# Designing a nanobody against a MoaD family protein

The target is a MoaD family protein from a Nitrososphaerales archaeon.

Target sequence: MIKTQVRLLGDLREAMGKEKLEIELSSNLSLKELIEDKLLRYEKLEEHLIDPATKKIRTDIIILVNERSIESSIESEIVKDGDIITLAPVVAGG

Starting nanobody, numbered sequentially along the chain: QVQLVESGGGLVQPGGSLRLSCAASGSTFGTITMGWYRQAPGKQRELVAHISSDGSTNYADSVKGRFTISRDNAKNTVYLQMNSLKPEDTAVYYCNEVIVVYARGRPQAYIGSDSWGQGTQVTVSS

The predicted pose of the binder on its target:
Amino acid sequence: MIKTQVRLLGDLREAMGKEKLEIELSSNLSLKELIEDKLLRYEKLEEHLIDPATKKIRTDIIILVNERSIESSIESEIVKDGDIITLAPVVAGG
Amino acid sequence: QVQLVESGGGLVQPGGSLRLSCAASGSTFGTITMGWYRQAPGKQRELVAHISSDGSTNYADSVKGRFTISRDNAKNTVYLQMNSLKPEDTAVYYCNEVIVVYARGRPQAYIGSDSWGQGTQVTVSS
């Protein structure tokens, strides 16, 4: 069993009404699989995480694994036990 | 809701010292990078120091050797010891999370979260 946390910042936090989700996995998943299989099941998170025009994750969201932004694709990042994933919208104030 | 409360500012003469404190709410403090920013009137807010969860520190060139950042994870608190203060250090000081954006293995940008405290004023004047 793999336990991971997902931190939600900005409008993601506001939409979900919480800043943190606890996610349990039966196996190591890619970050893409974590997002698609676990996170997008939350309707409010899907509505705010996915750009409706492109059908992809918003380009203004920085994704961190622990304290470091990812430099590779979400397909190649593997989520490990104890990882903390952060979804941080970079929002200029308007 | 994350709350950040800065304190410890004041009026000091050049060459003086101040110690700023930042109390943070939330259960993730011990796992995130925290930093001190400052904003002088008419200027953009700038990062002056940050400290990772493991205690690794980084400083802007303008404060290196004079300022020391530290953290107390048991108290959810970050500190900034400011020595040898100069008039140029006059600003409102804020603490916040620091999101470090990496590219090619190097930091490229530093971004604060969208939740800011009121800050604490530091004024260095004779």
């Amino acid at each position: 069993m793999i336990k991971t946390q997902v931190r939600l910042l900005g409008d993601l936090r506001e939409a979900m009404g919480k800043e943190k989700l606890e996610i349990e996995l039966s196996s190591n998943l890619s970050l893409k699989e974590l997002i698609e299989d676990k996170l997008l099941r939350y309707e409010k998170l899907e509505e705010h995480l996915i750009d409706p025009a492109t059908k992809k994750i918003r380009t203004d969201i920085i994704i961190l694994v622990n304290e470091r932004s990812i430099e590779s694709s979400i397909e190649s990042e593997i989520v490990k036990d104890g990882d903390i994933i952060t979804l941080a919208p970079v929002v200029a104030g308007g | 809701q994350v709350q950040l409360v800065e304190s410890g500012g004041g009026l000091v003469q050049p060459g003086g010292s101040l110690r700023l404190s930042c109390a943070a709410s939330g259960s993730t403090f011990g796992t995130i990078t925290m930093g001190w920013y400052r904003q002088a009137p008419g200027k953009q807010r700038e990062l002056v120091a940050h400290i990772s969860s493991d205690g690794s520190t980084n400083y802007a060139d303008s404060v290196k050797g004079r300022f020391t950042i530290s953290r107390d994870n048991a108290k959810n608190t970050v500190y900034l010891q400011m020595n040898s203060l100069k008039p140029e250090d006059t600003a409102v000081y804020y603490c916040n999370e620091v999101i470090v954006v990496y590219a090619r293995g190097r930091p490229q940008a530093y971004i604060g979260s969208d939740s800011w405290g009121q800050g604490t004023q530091v004024t260095v004047s004779s």

All structures and binding changes here are computed predictions, not measurements.

## CDR1 and target I84

Problem: Binder T31, in CDR1, rests against target I84. Does binding survive T31F intact?

Solution: Yes, and it is predicted to improve. F31 keeps the I84 contact, while binder T28 gains a hydrogen bond to target R7 and binder I32 settles against that arginine. A hydrophobic ring probably suits isoleucine better than a small polar side chain does. This variant becomes the parent, on which further substitutions are made.

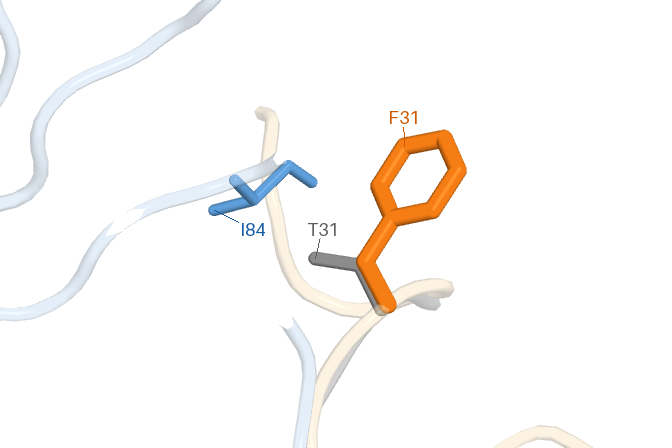
T31F beside target I84, with the old side chain in gray, the new one in orange and the target in blue. Dashes in these pictures mark polar contacts in a single prediction; only those that persist from model to model count as bonds in the text.

## The loops facing target residues 67 to 71

Problem: Binder Y102, in CDR3, lies against target R68 and E71 and has a backbone hydrogen bond with S69. Would Y102R disrupt binding?

Solution: Yes, predicted binding weakens. R102 only grazes target S69, and binder R104 loses its backbone hydrogen bond with target E71. In this pose, arginine seems to find nothing to replace the ring's packing.

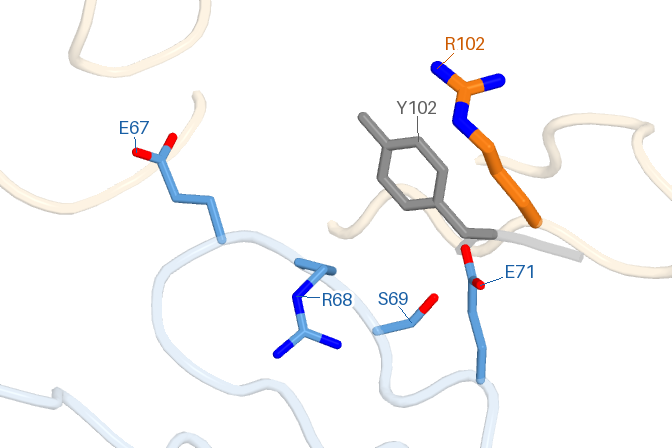
Y102R with target E67, R68, S69 and E71.

Problem: Next to Y102, binder A103 just brushes target E71. Would swapping the parent for Y102E+A103Y improve our hit?

Solution: No, it is a predicted setback. The nanobody adopts a different pose, with Y103 against target I62 and V90 and E102 lacking a stable partner. Glutamate may be unwelcome near acidic target E71, but either substitution could be responsible.

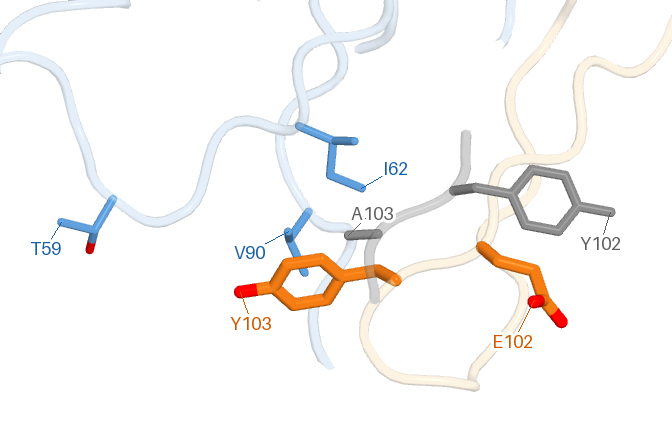
Y102E+A103Y with target T59, I62 and V90, the old binder laid onto the new pose.

Problem: Binder T33, in CDR1, holds target E67 through backbone and side-chain hydrogen bonds. Does binding survive T33V+Y102P, which also removes the ring beside target R68 and E71?

Solution: No, modelled binding weakens and the pose shifts. V33 touches target E67 without hydrogen bonding, and P102 lies against target I62 and E71. Valine has threonine's shape but no hydroxyl, a plausible cost, though the proline's effect is not separated here.

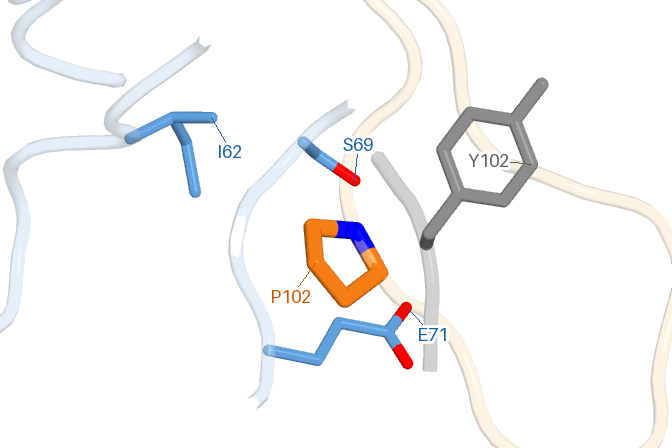
Y102P with target I62, S69 and E71, the old binder laid onto the new pose.

Problem: Binder V101, in CDR3, only skims target I62 and S69. Would V101G disrupt binding?

Solution: No, predicted binding looks undisturbed, and the parent stays. G101 skims the same residues, but the pose shifts: binder I99 reaches target I62 and A88, and binder A103 meets target D60, while some contacts with target R7 and R68 go. Gains and losses may roughly cancel.

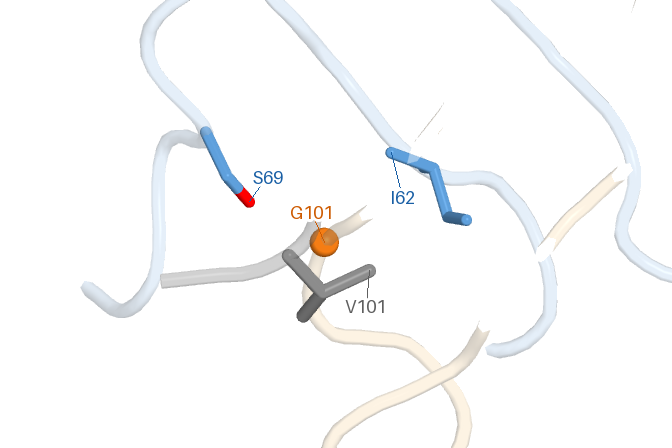
V101G with target I62 and S69.

Problem: The parent still has T33 hydrogen bonded to target E67. Would switching to T33H improve our hit?

Solution: No, it is a large predicted setback. No reliable pose emerges, so there are no new contacts to read. The bulkier histidine probably cannot reproduce threonine's close fit to the carboxylate.

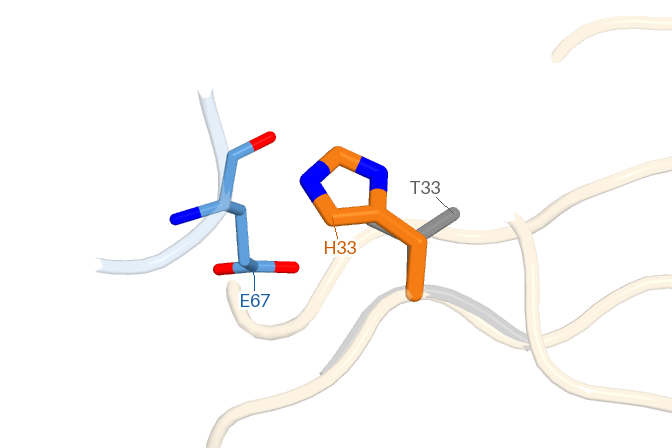
T33H with target E67, the variant laid onto the parent's pose.

Problem: Binder Y102 contacts target R68, S69 and E71, while binder A103 hardly reaches E71. Does binding survive Y102P+A103S intact?

Solution: Yes, it is predicted to hold about level, so the parent is kept. P102 nestles against target I62, S69 and E71, S103 stays marginal, and binder V100 gains a backbone hydrogen bond with target S69. Tyrosine thus appears replaceable, which casts suspicion on T33V in the earlier pair.

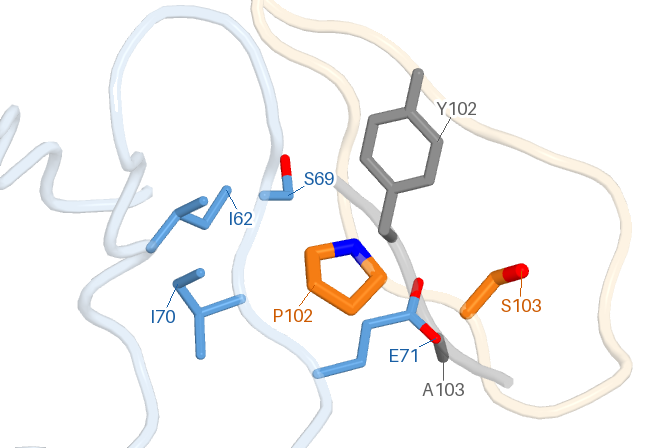
Y102P+A103S with target I62, S69, I70 and E71, the old binder laid onto the new pose.

## Around target R7, R13 and K20

Problem: Binder S115, late in CDR3, makes only glancing contact with target R13. Would S115E disrupt binding?

Solution: No, computed binding is about the same, and the substitution is not kept. E115 forms a salt bridge with target R13, while binder T28 loses its hydrogen bond to target R7. The new charge pair may barely repay the cost of shedding water.

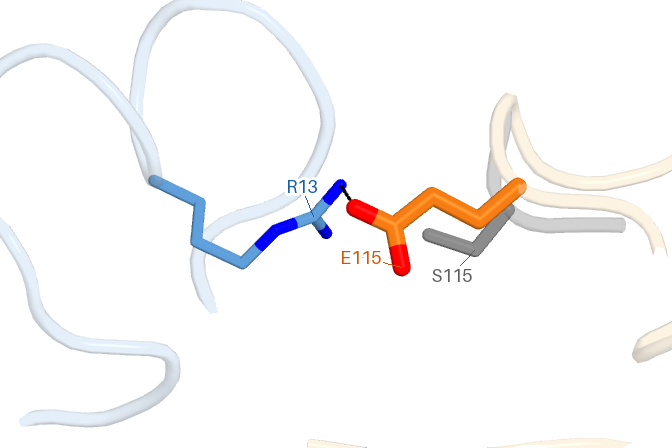
S115E with target R13.

Problem: Binder I32 leans on target R7, and binder T33 hydrogen bonds to target E67. Would I32T+T33K improve on the parent?

Solution: No, predicted binding falls sharply, with no dependable pose. Lysine offers target E67 an opposite charge, but its long side chain may not fit where threonine did. Losing the isoleucine could also contribute.

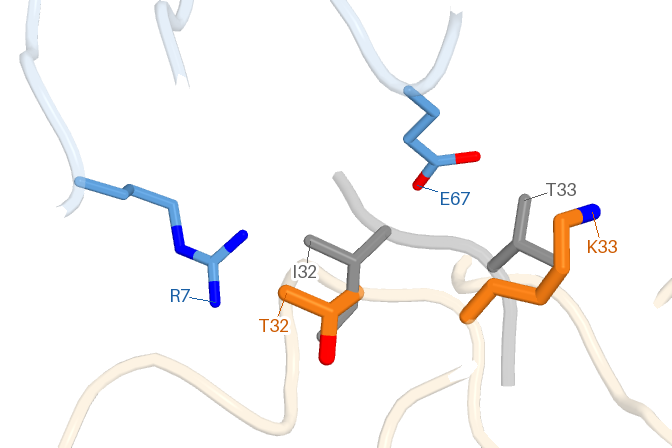
I32T+T33K with target R7 and E67.

Problem: Binder S27, in CDR1, hydrogen bonds to target K20, and G105, in CDR3, has a backbone hydrogen bond with target E71. Does binding survive S27N+G105D intact?

Solution: No, it is predicted to weaken greatly, and the nanobody cannot be placed with confidence. Aspartate might repel target E71 or strain a turn that needs glycine, but the two substitutions cannot be told apart.

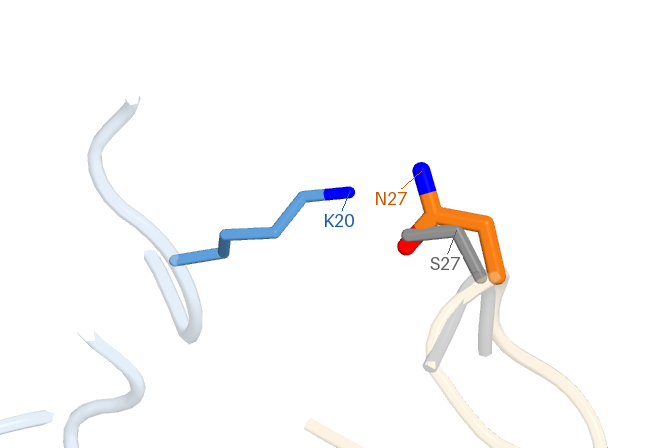
S27N with target K20, the variant laid onto the parent's pose.

Problem: Binder S115 still sits at the fringe of target R13. Would S115N disrupt binding?

Solution: No, modelled binding looks undisturbed, and the parent stands. N115 has no lasting target contact. With serine, glutamate and asparagine faring alike, this position probably contributes little.

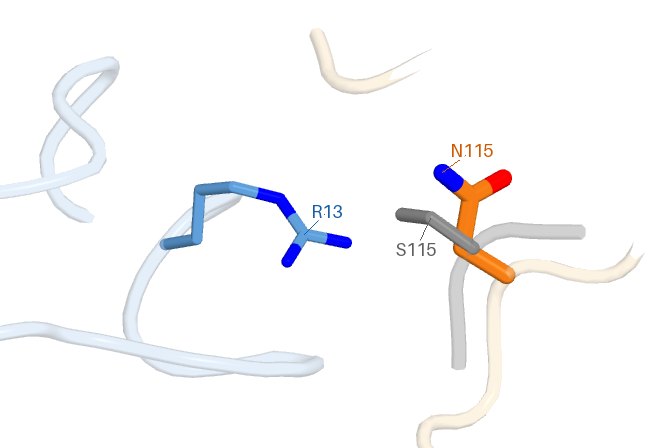
S115N with target R13.

## CDR3 across the target's strands

Problem: Binder V101 lightly touches target I62 and S69. Would trading the parent for V101I improve our hit?

Solution: No, the prediction is a lateral change, and valine stays. The longer I101 does pack against target I62. Since glycine also makes little difference, side-chain size here seems unimportant by itself.

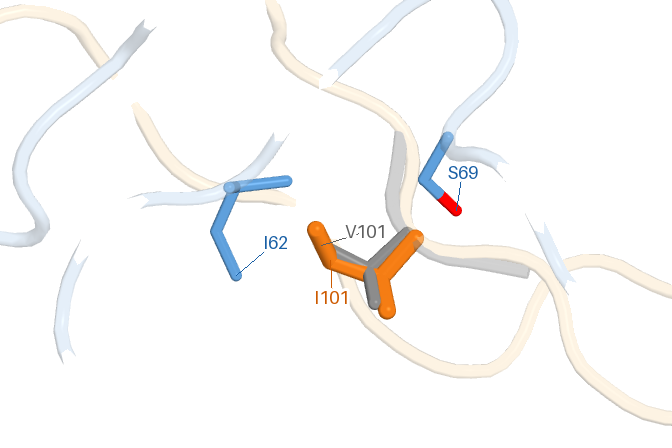
V101I with target I62 and S69.

Problem: Binder E97, at the start of CDR3, forms a salt bridge with target R7. Does binding survive E97W intact?

Solution: No, predicted binding drops steeply, leaving no trustworthy pose. Tryptophan removes the negative charge and adds considerable bulk. The lost salt bridge is a likely cause, though crowding may matter too.

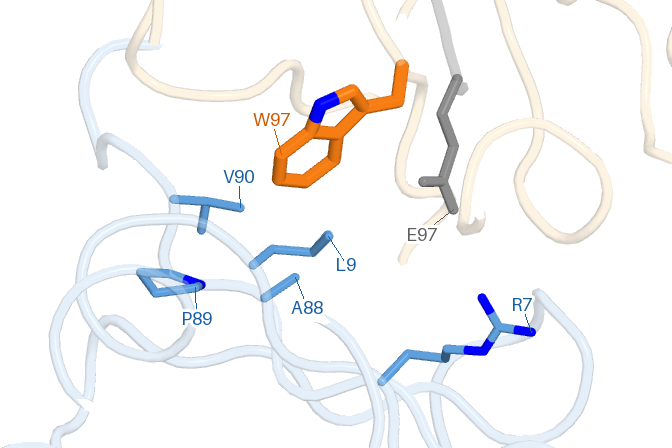
E97W with target R7, L9, A88, P89 and V90.

Problem: In CDR3, binder V101 grazes target I62 and S69, and binder I111 also grazes I62. Would V101G+I111A disrupt binding?

Solution: No, it enhances predicted binding, and this variant becomes the parent. G101 remains marginal and A111 has no steady partner, but the pose shifts. Binder I99 gains target L9 and I62, binder A103 gains target D60, and binder T28 and I32 release target R7. Because V101G alone is neutral, I111A appears to make the difference, alone or with the glycine, perhaps by giving the loop room to settle.

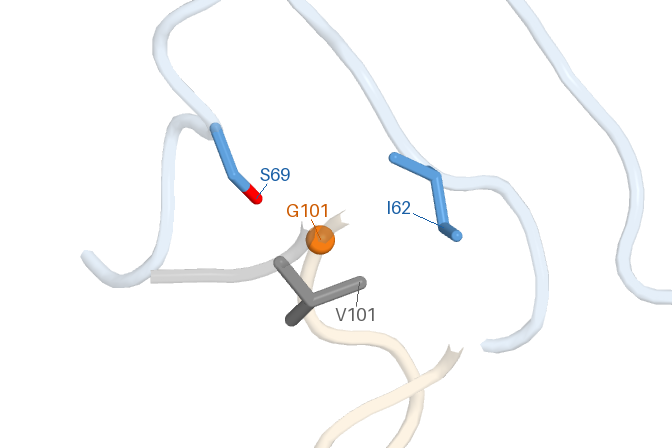
V101G, from V101G+I111A, with target I62 and S69.

Problem: Binder E97 pairs with target R7, while R104, in CDR3, now shares a backbone-to-backbone hydrogen bond with target T59 and rests on target D60. Would moving to E97L+R104T improve our hit?

Solution: No, it is a major computed setback, with no credible pose. Both substitutions remove a charge that complements the target. The result agrees with E97W in suggesting that the R7 salt bridge matters, although R104T may share the blame.

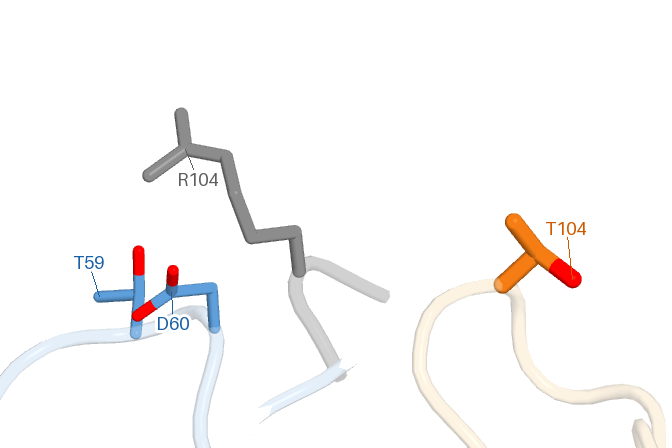
R104T with target T59 and D60, the variant laid onto the parent's pose.

Problem: Binder I99 sits against target L9, I62 and A88. Binder Y102 touches target E71 and keeps its backbone hydrogen bond with S69. Does binding survive I99L+Y102R intact?

Solution: Yes, and it is expected to improve, making this the new parent. L99 packs against target I62 and L64, and R102 forms a salt bridge with target E71. Binder D114 gains target V91, while binder Q108 and Y110 give up some contacts. Y102R alone hurts in the earlier parent, so the shifted pose or the leucine may be what lets arginine reach its partner. Neither substitution can take sole credit.

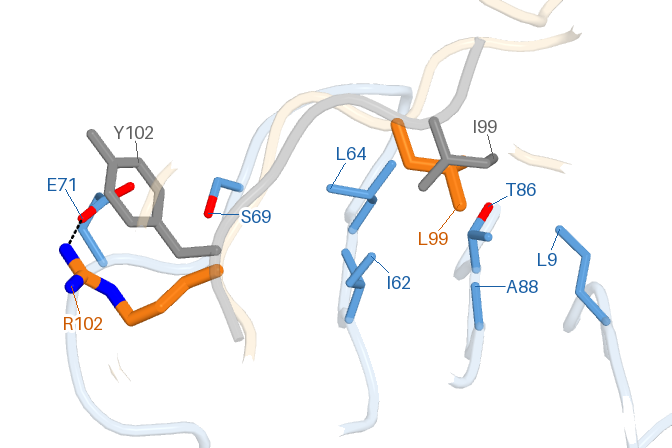
I99L+Y102R with target L9, I62, L64, S69, E71, T86 and A88.

## CDR2 and the flanks of the interface

Problem: Binder D54, in CDR2, has no consistent contact with the target. Would D54G disrupt binding?

Solution: No, predicted binding is essentially unchanged, and the parent is retained. G54 also lacks a partner, which probably explains the indifference.

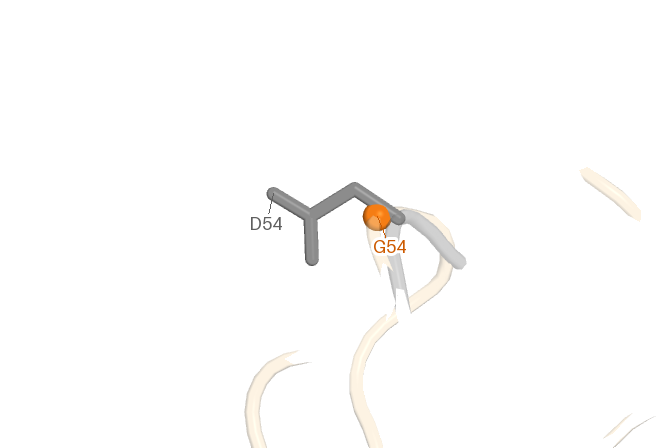
D54G, with no target residue close enough to draw.

Problem: Binder F31 rests on target I84, and D114, in CDR3, on target V91. Would replacing the parent with F31S+D114N improve our hit?

Solution: No, it is a severe predicted setback. The pose shifts and S31 loses hold of the target. N114 hydrogen bonds to the backbone of target L8 and G10 and touches L9 and R13. However, binder Q1 loses its backbone hydrogen bond with target E19, and binder R104 its salt bridge with target D60. Removing the ring is a plausible cause, given T31F, but D114N may also pull the binder out of place.

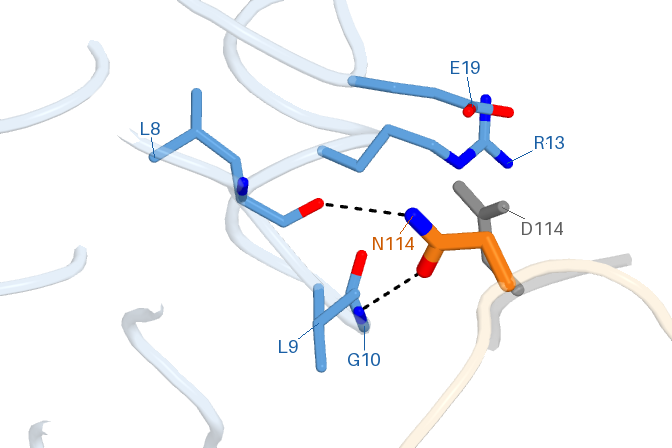
D114N with target L8, L9, G10, R13 and E19, the old binder laid onto the new pose.

## What this target wants from a binder

The best design is T31F+I99L+V101G+Y102R+I111A. It is predicted to bind far better than the starting nanobody, with a confidently modelled interface.

Final sequence: QVQLVESGGGLVQPGGSLRLSCAASGSTFGFITMGWYRQAPGKQRELVAHISSDGSTNYADSVKGRFTISRDNAKNTVYLQMNSLKPEDTAVYYCNEVLVGRARGRPQAYAGSDSWGQGTQVTVSS

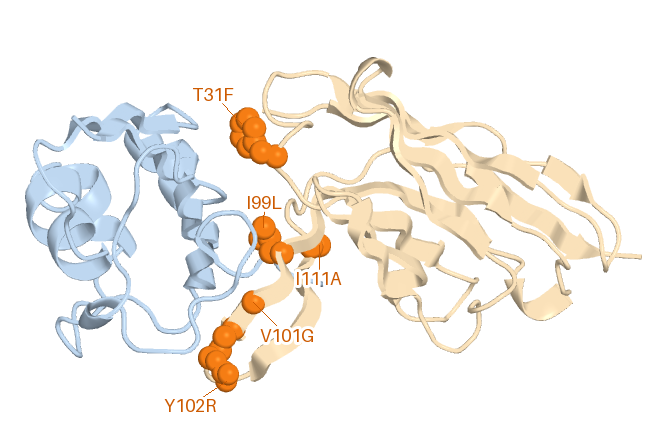
The final complex, with the target in pale blue, the binder in pale orange and side chains that differ from the start as orange spheres.

The predictions favor two polar anchors: threonine at binder position 33, which joins binder S53 in hydrogen bonding to target E67, and glutamate at 97, paired with target R7. They also favor hydrophobic cover, with phenylalanine at 31 on target I84, an aliphatic side chain at 99 on target I62 and L64, and binder Y110 on target I62 and V90.

In the final pose, binder arginines at 102 and 104 meet target E71 and D60, and small residues at 101 and 111 may help CDR3 settle there. The value of R102 appears to depend on that setting.

The predictions argue against replacing binder T33 or E97, since every variant that does so fares worse. Paired substitutions also suggest caution about shrinking F31 or placing acids near target E71. Added contacts alone, as with binder E115 or I101, bring no clear predicted gain.